# Side-chain changes in a nanobody directed at citrate lyase subunit gamma

The target is citrate lyase subunit gamma, the enzyme's acyl carrier protein, from Negativicutes. The site comprises a helix rich in charged and polar residues, a neighbouring strand and adjoining loops.

Target sequence: MELISKGRAGTLESGDICVVVEKCSDKGILIDLDSSVASLFGREIKAVITKTIQDLGFTSGVKVTATDKGALNCTIAARITAAVYRAAESTEFSWK

Starting nanobody: EVQLVESGGGLVQAGGSLRLSCVASGITYDLYLAAWYRQPPGNERDWVATIIDDETFYADSVKGRFTVSRDNAKNTLYLQMNSLEPEDTATYYCWDINKNIWGQGTLVTVSS

Predicted complex (target, then binder):
């Protein structure tokens, strides 16, 4: 699976996270996080994003831009997964 | 300003061991979310291992041979490399994923 465009998932509503996943030239996984709870949970949010990206088979050349409004870890993982499939333009993920 | 400095690279015979260190400069800094990558001569930078808090993850090619650990008191990330093979020859980089800071790299050469 290869990233060929931007993929977006989630909303800016309370308890959600809005993510954009895209290909980049960086050698790793670049995370740009804006979170209403960043001082307390920013490390955990970045950890969940990193783990989810790696589990999907990406270890470099990925940029994630995320705006968090207090999402649970399971929501973060789900939004990242959806955004990755959309960035890869997978037909397996046909509803939005 | 925060910098990462790798060390411990060198020439080693196949089957040997090396321990790489990555020292983070900076007070109150931890390597909570960090990784090792390597760049073989003439190739792209490849993922080796990731540490997230106390949980570690490894590329299939190094599982069982390499171990990542962290010493928070010393702000140091380690890569213990055992049963080295010529294919492990590369420049090894540490990366602080949280702050997006890369080290300058340390060269490991494995001869047969």
């Amino acid at each position: 699976m290869e990233l060929i465009s931007k993929g977006r998932a989630g909303t800016l509503e309370s308890g959600d996270i809005c993510v954009v996943v895209e290909k980049c030239s960086d050698k790793g996984i670049l995370i740009d996080l804006d979170s209403s709870v960043a001082s307390l949970f920013g490390r955990e949010i970045k950890a969940v994003i990193t783990k989810t990206i790696q589990d999907l088979g990406f270890t470099s050349g990925v940029k994630v831009t995320a705006t968090d409004k207090g999402a649970l870890n399971c929501t973060i993982a789900a939004r990242i997964t959806a955004a990755v499939y959309r960035a890869a333009e997978s037909t397996e993920f046909s509803w939005k | 300003e925060v910098q990462l400095v790798e060390s411990g690279g060198g020439l080693v015979q196949a089957g040997g061991s090396l321990r790489l260190s990555c020292v983070a400069s900076g007070i109150t800094y931890d390597l909570y979310l960090a990784a090792w990558y390597r760049q073989p001569p003439g190739n792209e930078r490849d993922w080796v291992a990731t540490i997230i808090d106390d949980e570690t993850f490894y590329a299939d090619s190094v599982k069982g041979r390499f171990t990542v650990s962290r010493d928070n008191a010393k702000n140091t990330l380690y890569l213990q490399m055992n049963s080295l093979e010529p294919e492990d020859t590369a420049t090894y980089y540490c990366w602080d994923i949280n702050k997006n800071i890369w080290g300058q790299g340390t060269l490991v050469t494995v001869s047969s």

Residues are numbered sequentially along each chain, without an antibody scheme. All structures and binding outcomes are computed; none is measured.

Initially, the binder's CDR1 and CDR2 loops meet the target helix between Arg43 and Gln54, while CDR3 reaches both helix and strand. Framework residues contact target Lys27 and Thr59. Each variant is compared with the baseline, the best design so far.

## 1. Thr50Leu

The Thr50Leu variant, set against the starting design, is predicted to be a far weaker binder. Binder Thr50 in CDR2 packs against target Gln54 and hydrogen-bonds to it. Leucine is larger and lacks the hydroxyl, and either difference may matter, but the variant yields no reliable pose.

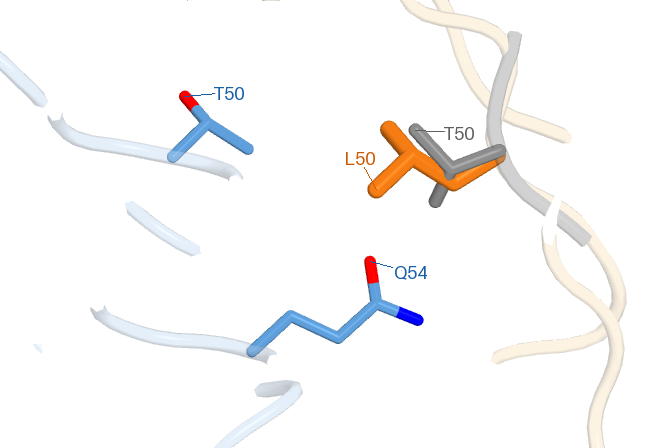
Thr50Leu beside target Thr50 and Gln54, with the old side chain gray, the new one orange and target residues blue. Each close-up shows one of several predicted models, with close polar atoms joined by dashes; a bond that most other predictions lack is treated as absent in the text.

## 2. Ile52Leu

In silico, the Ile52Leu variant's affinity declines sharply relative to the baseline. Binder Ile52 in CDR2 rests against target Ala47 and Lys51. Leucine keeps the hydrophobicity but moves the branch point, which suggests that shape matters, although its own placement is uncertain.

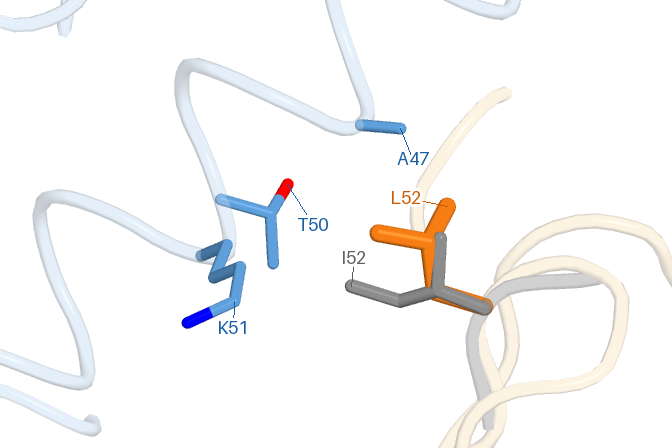
Ile52Leu, laid onto the earlier pose, with target Ala47, Thr50 and Lys51.

## 3. Leu31Phe and Asn98Leu

As far as predicted binding goes, Leu31Phe with Asn98Leu is beneficial. In CDR3, Asn98 hydrogen-bonds to target Lys46, whereas Leu98 lies against target Arg43 and Lys46, whose long aliphatic stems may suit a nonpolar neighbour. Binder Ile52 loses contact with target Ala47. CDR1 position 31 makes no persistent contact before or after, but an indirect contribution remains possible. Both substitutions enter the baseline.

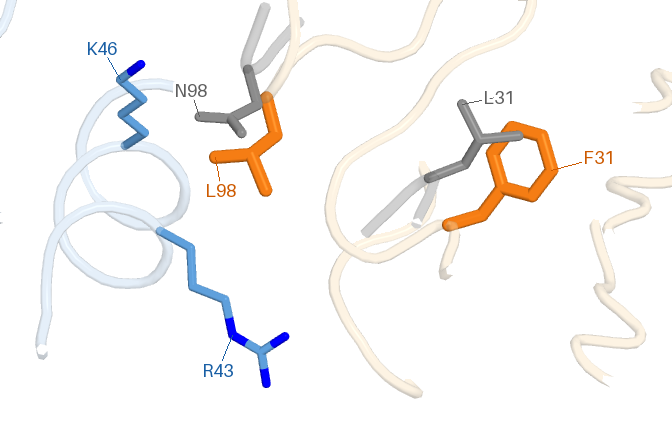
Asn98Leu and Leu31Phe with target Arg43 and Lys46.

## 4. Tyr32Phe, Leu33Asp and Ile97Leu

The variant carrying Tyr32Phe, Leu33Asp and Ile97Leu is modelled as a much weaker binder than the baseline. Beforehand, CDR1 Tyr32 leans on target Arg43, its neighbour Leu33 covers target Lys46, Ala47 and Thr50, and CDR3 Ile97 grazes that threonine. Burying a charge at position 33 is plausibly costly, but no dependable pose is available to show it.

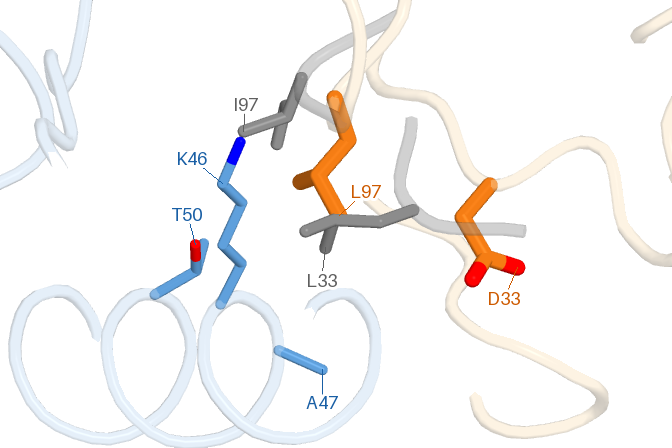
Leu33Asp and Ile97Leu, laid onto the earlier pose, with target Lys46, Ala47 and Thr50.

## 5. Thr50Ile, Trp95Tyr and Ile97Leu

With Thr50Ile, Trp95Tyr and Ile97Leu, computed affinity falls steeply. The binder again gives up the hydroxyl facing target Gln54, while CDR3 Trp95, which lies on target Gly28 and Ile29, becomes a smaller aromatic. The new contacts are unresolved, and the substitutions' effects cannot be separated.

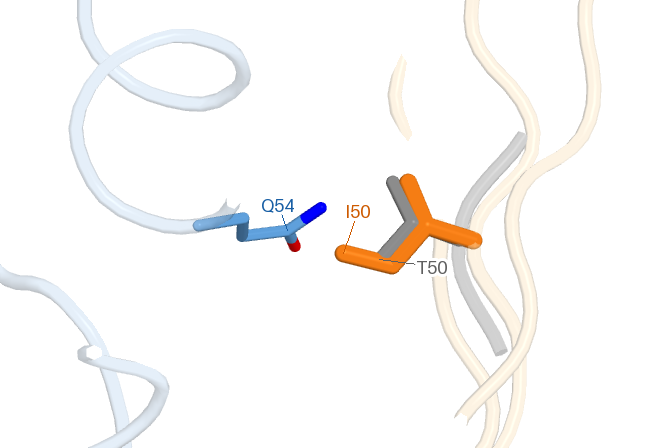
Thr50Ile, laid onto the earlier pose, with target Gln54.

## 6. Phe57Arg, Lys99Glu and Asn100Asp

For predicted binding, the combination of Phe57Arg, Lys99Glu and Asn100Asp is beneficial. In CDR2, Phe57 simply packs against target Lys51. Arginine retains that packing, hydrogen-bonds to the lysine's backbone and forms a salt bridge with target Asp55. Binder Glu55 also pairs with target Lys51, although framework Trp47 loses contact with target Gln54.

In CDR3, position 99 still lacks a steady partner and position 100 still only brushes target Leu30. The polar network around Arg57 is therefore a plausible, though not isolated, explanation. All three substitutions are carried forward.

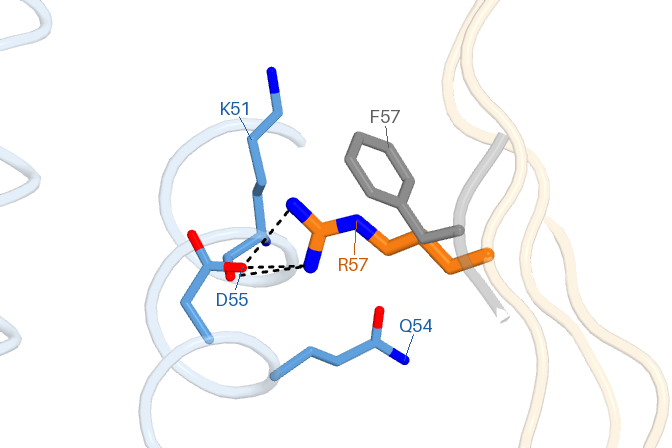
Phe57Arg with target Lys51, Gln54 and Asp55.

## 7. Ile97Gln

The Ile97Gln variant, set against the baseline, is a stronger predicted binder. Isoleucine scarcely reaches target Ile29 and Thr50, whereas glutamine hydrogen-bonds to both, engaging Ile29 through its backbone. Its amide appears to link strand and helix through polar groups that a hydrocarbon cannot satisfy. Binder Leu33 loses contact with target Ala47, but the substitution is retained.

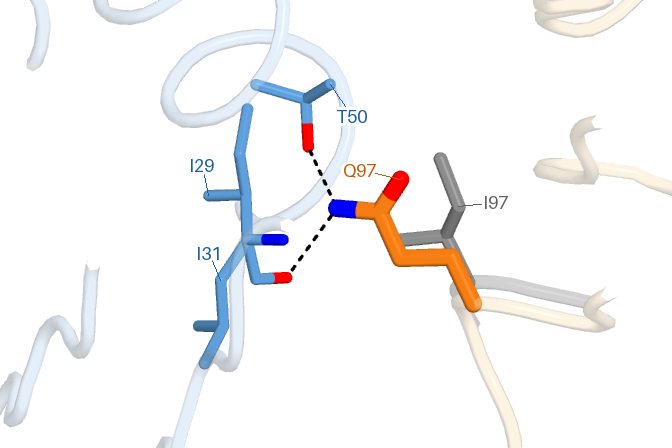
Ile97Gln with target Ile29, Ile31 and Thr50.

## 8. Tyr32Gln and Trp95Gly

In silico, Tyr32Gln with Trp95Gly lowers affinity greatly. In the baseline, binder Tyr32 meets target Arg43, and binder Trp95 spans target Gly28, Ile29 and Leu30. Removing both rings probably strips away substantial packing surface, and no trustworthy bound arrangement emerges.

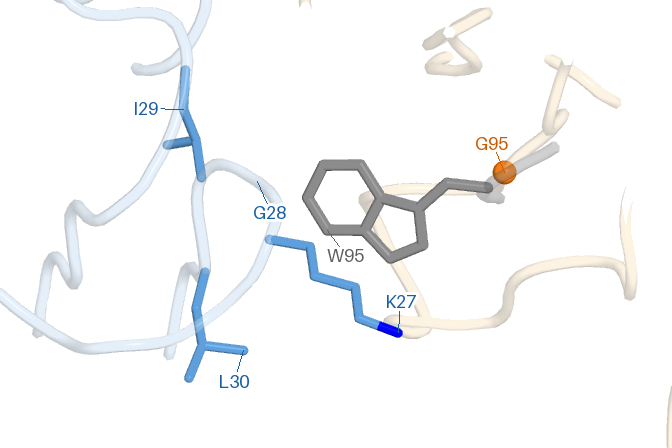
Trp95Gly with target Lys27, Gly28, Ile29 and Leu30.

## 9. Gln97Ile, Leu98Glu and Glu99Asp

As far as modelled binding goes, Gln97Ile, Leu98Glu and Glu99Asp are together detrimental. Restoring isoleucine removes the hydrogen bonds to target Ile29 and Thr50, and binder Trp95 loses target Leu30. Binder Glu98 gains a salt bridge with target Arg43 and a backbone hydrogen bond with target Lys46, while position 99 stays unengaged. These gains apparently fail to offset the loss of glutamine.

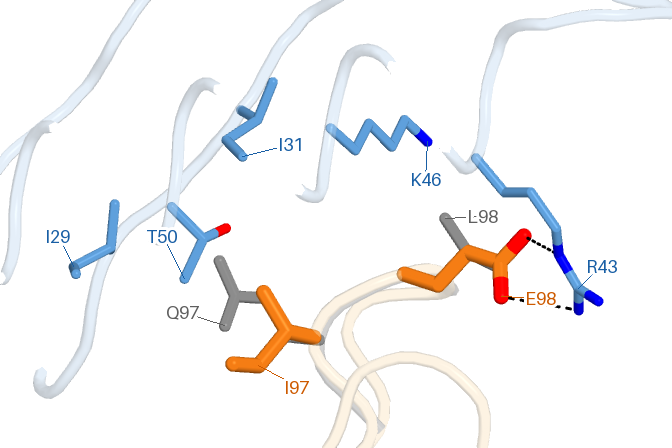
Leu98Glu and Gln97Ile with target Ile29, Arg43, Lys46 and Thr50.

## 10. Arg57Thr

The Arg57Thr variant is expected to be a weaker binder than the baseline. There, arginine bonds to target Lys51, Gln54 and Asp55; the short, neutral threonine only skims the first two. Binder Ile52 and Glu55 also lose their contacts with target Lys51, suggesting that arginine helps to organise its neighbours.

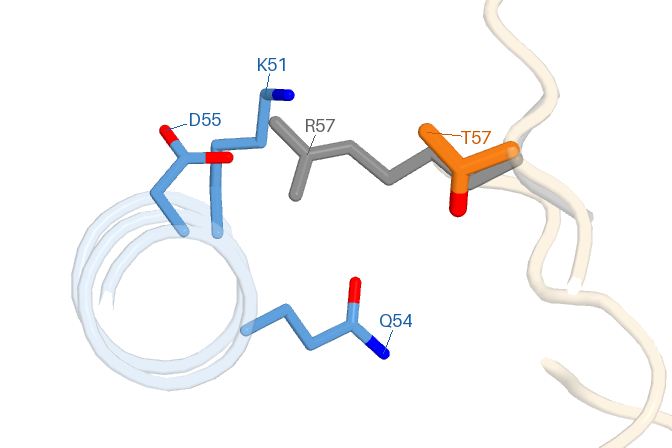
Arg57Thr with target Lys51, Gln54 and Asp55.

## 11. Tyr32Pro, Ile52Ser and Leu98Glu

With Tyr32Pro, Ile52Ser and Leu98Glu, computed affinity drops far below the baseline. Proline still meets target Arg43, but serine retains only a marginal contact with target Ala47. Glutamate trades leucine's packing for a salt bridge with target Lys46, which also loses contact with binder Leu33.

Binder Asp53 gains a salt bridge with target Arg43, yet binder Arg57 and Arg70 approach like charges on target Lys51 and Arg43, respectively. Lost packing and repulsion may together outweigh the new ion pairs.

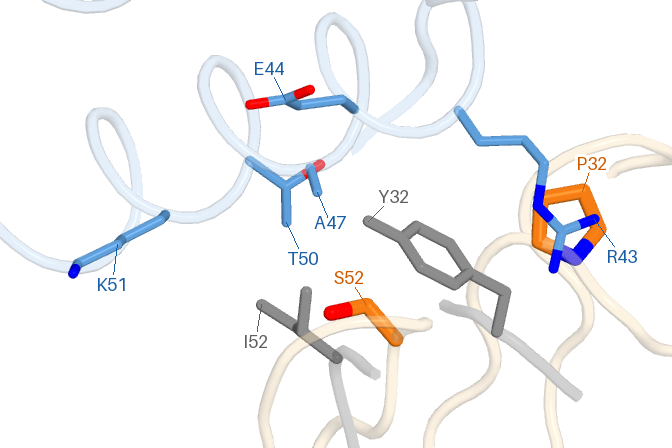
Ile52Ser and Tyr32Pro with target Arg43, Ala47 and Lys51.

## 12. Tyr32Asp, Glu55Asp and Arg57Lys

For predicted binding, the combination of Tyr32Asp, Glu55Asp and Arg57Lys is strongly detrimental. Binder Asp32 forms a salt bridge with target Arg43, but binder Asp30 loses its own. The shortened acid at binder position 55 releases target Lys51. Lysine still pairs with target Asp55 but lacks arginine's hydrogen bonds, hinting that charge alone is insufficient at position 57.

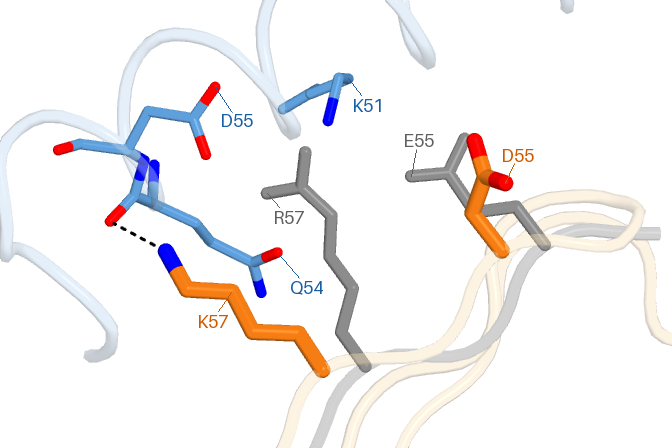
Arg57Lys and Glu55Asp with target Lys51, Gln54 and Asp55.

## 13. Thr50Tyr, Leu98Phe and Asp100Gly

The variant with Thr50Tyr, Leu98Phe and Asp100Gly is predicted to be a far weaker binder. Bulky rings replace the threonine bonded to target Gln54 and the leucine against target Arg43 and Lys46, while glycine replaces a residue grazing target Leu30. Crowding or added loop flexibility could be responsible, but the complex is too uncertain to tell.

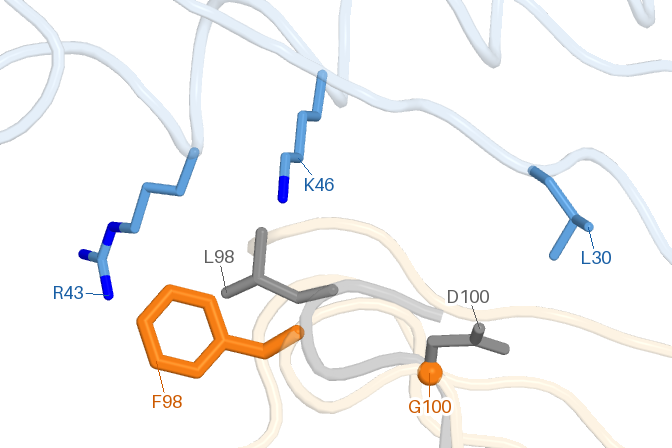
Leu98Phe and Asp100Gly, laid onto the earlier pose, with target Leu30, Arg43 and Lys46.

## 14. Glu55Asp

In silico, the Glu55Asp variant's affinity is about level with the baseline. Either acid at this CDR2 position forms a salt bridge with target Lys51, so this substitution alone does not explain the decline in variant 12. The baseline keeps glutamate.

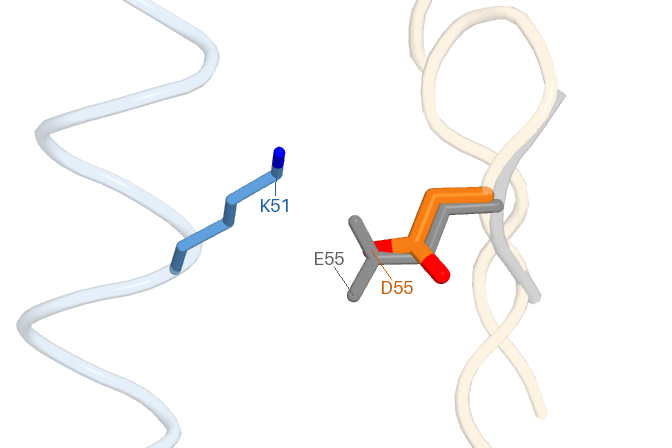
Glu55Asp with target Lys51.

## 15. Gln97Asn, Leu98Ser and Asp100Tyr

As far as computed binding goes, Gln97Asn, Leu98Ser and Asp100Tyr are jointly very detrimental. Asparagine keeps the bond to the target Ile29 backbone but misses target Thr50, and serine hardly reaches target Lys46. Tyrosine adds hydrogen bonds to target Ile31 and Lys46, yet binder Trp95 loses target Gly28 and Ile29. The added contacts seem not to compensate for the looser fit elsewhere in CDR3.

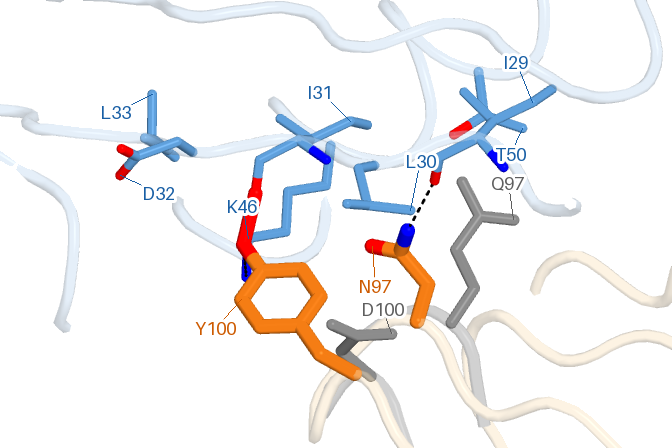
Gln97Asn and Asp100Tyr with target Ile29, Ile31, Lys46 and Thr50.

## 16. Arg57His, Trp95Tyr and Leu98Asp

The variant combining Arg57His, Trp95Tyr and Leu98Asp is modelled as a much weaker binder. Histidine reduces arginine's network to a faint contact with target Lys51, which binder Ile52 no longer packs against. Tyrosine covers less of the strand, though it bonds to the target Ile29 backbone, and binder Asp100 nears the like-charged target Asp26. Salt bridges from binder Asp98 to target Arg43 and Lys46 apparently cannot repay these costs.

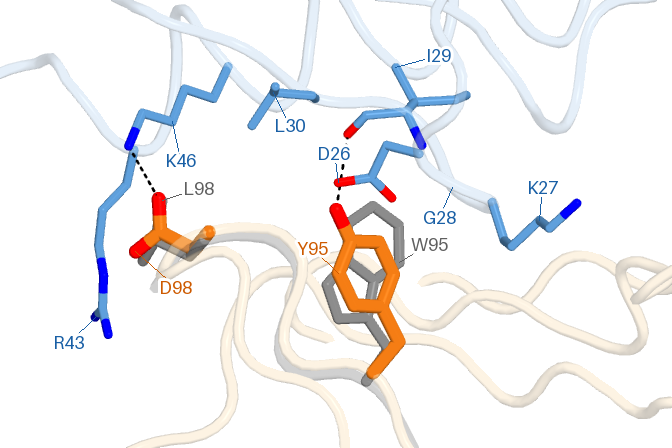
Trp95Tyr and Leu98Asp with target Asp26 to Leu30, Arg43 and Lys46.

## The resulting design and the target's preferences

The best design is variant 7, which carries Leu31Phe, Phe57Arg, Ile97Gln, Asn98Leu, Lys99Glu and Asn100Asp. It is predicted to bind far better than the starting nanobody, and its interface is modelled with confidence.

Final sequence: EVQLVESGGGLVQAGGSLRLSCVASGITYDFYLAAWYRQPPGNERDWVATIIDDETRYADSVKGRFTVSRDNAKNTLYLQMNSLEPEDTATYYCWDQLEDIWGQGTLVTVSS

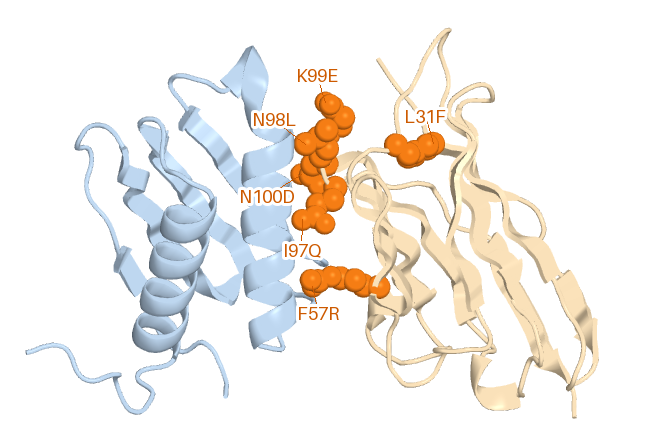
The final complex, with the target pale blue, the binder pale orange and side chains that differ from the start as orange spheres.

The predictions favour long polar side chains that reach several partners. The clearest cases, each tested singly, are binder Arg57, against target Lys51, Gln54 and Asp55, and binder Gln97, between strand and helix. Either acid serves at binder position 55, and the small, hydroxyl-bearing binder Thr50 is preferred opposite target Gln54.

Around these bonds, the favoured design keeps close packing: binder Tyr32, Leu33, Ile52 and Leu98 on the helix, and Trp95 along the strand and its adjoining loop. Except for Ile52, that evidence comes from combined substitutions. The predictions disfavour bulk at binder position 50, a reshaped side chain at 52 and a shorter one at 57, as well as variants that shrink Trp95 or exchange packing residues for acids, even where new salt bridges form.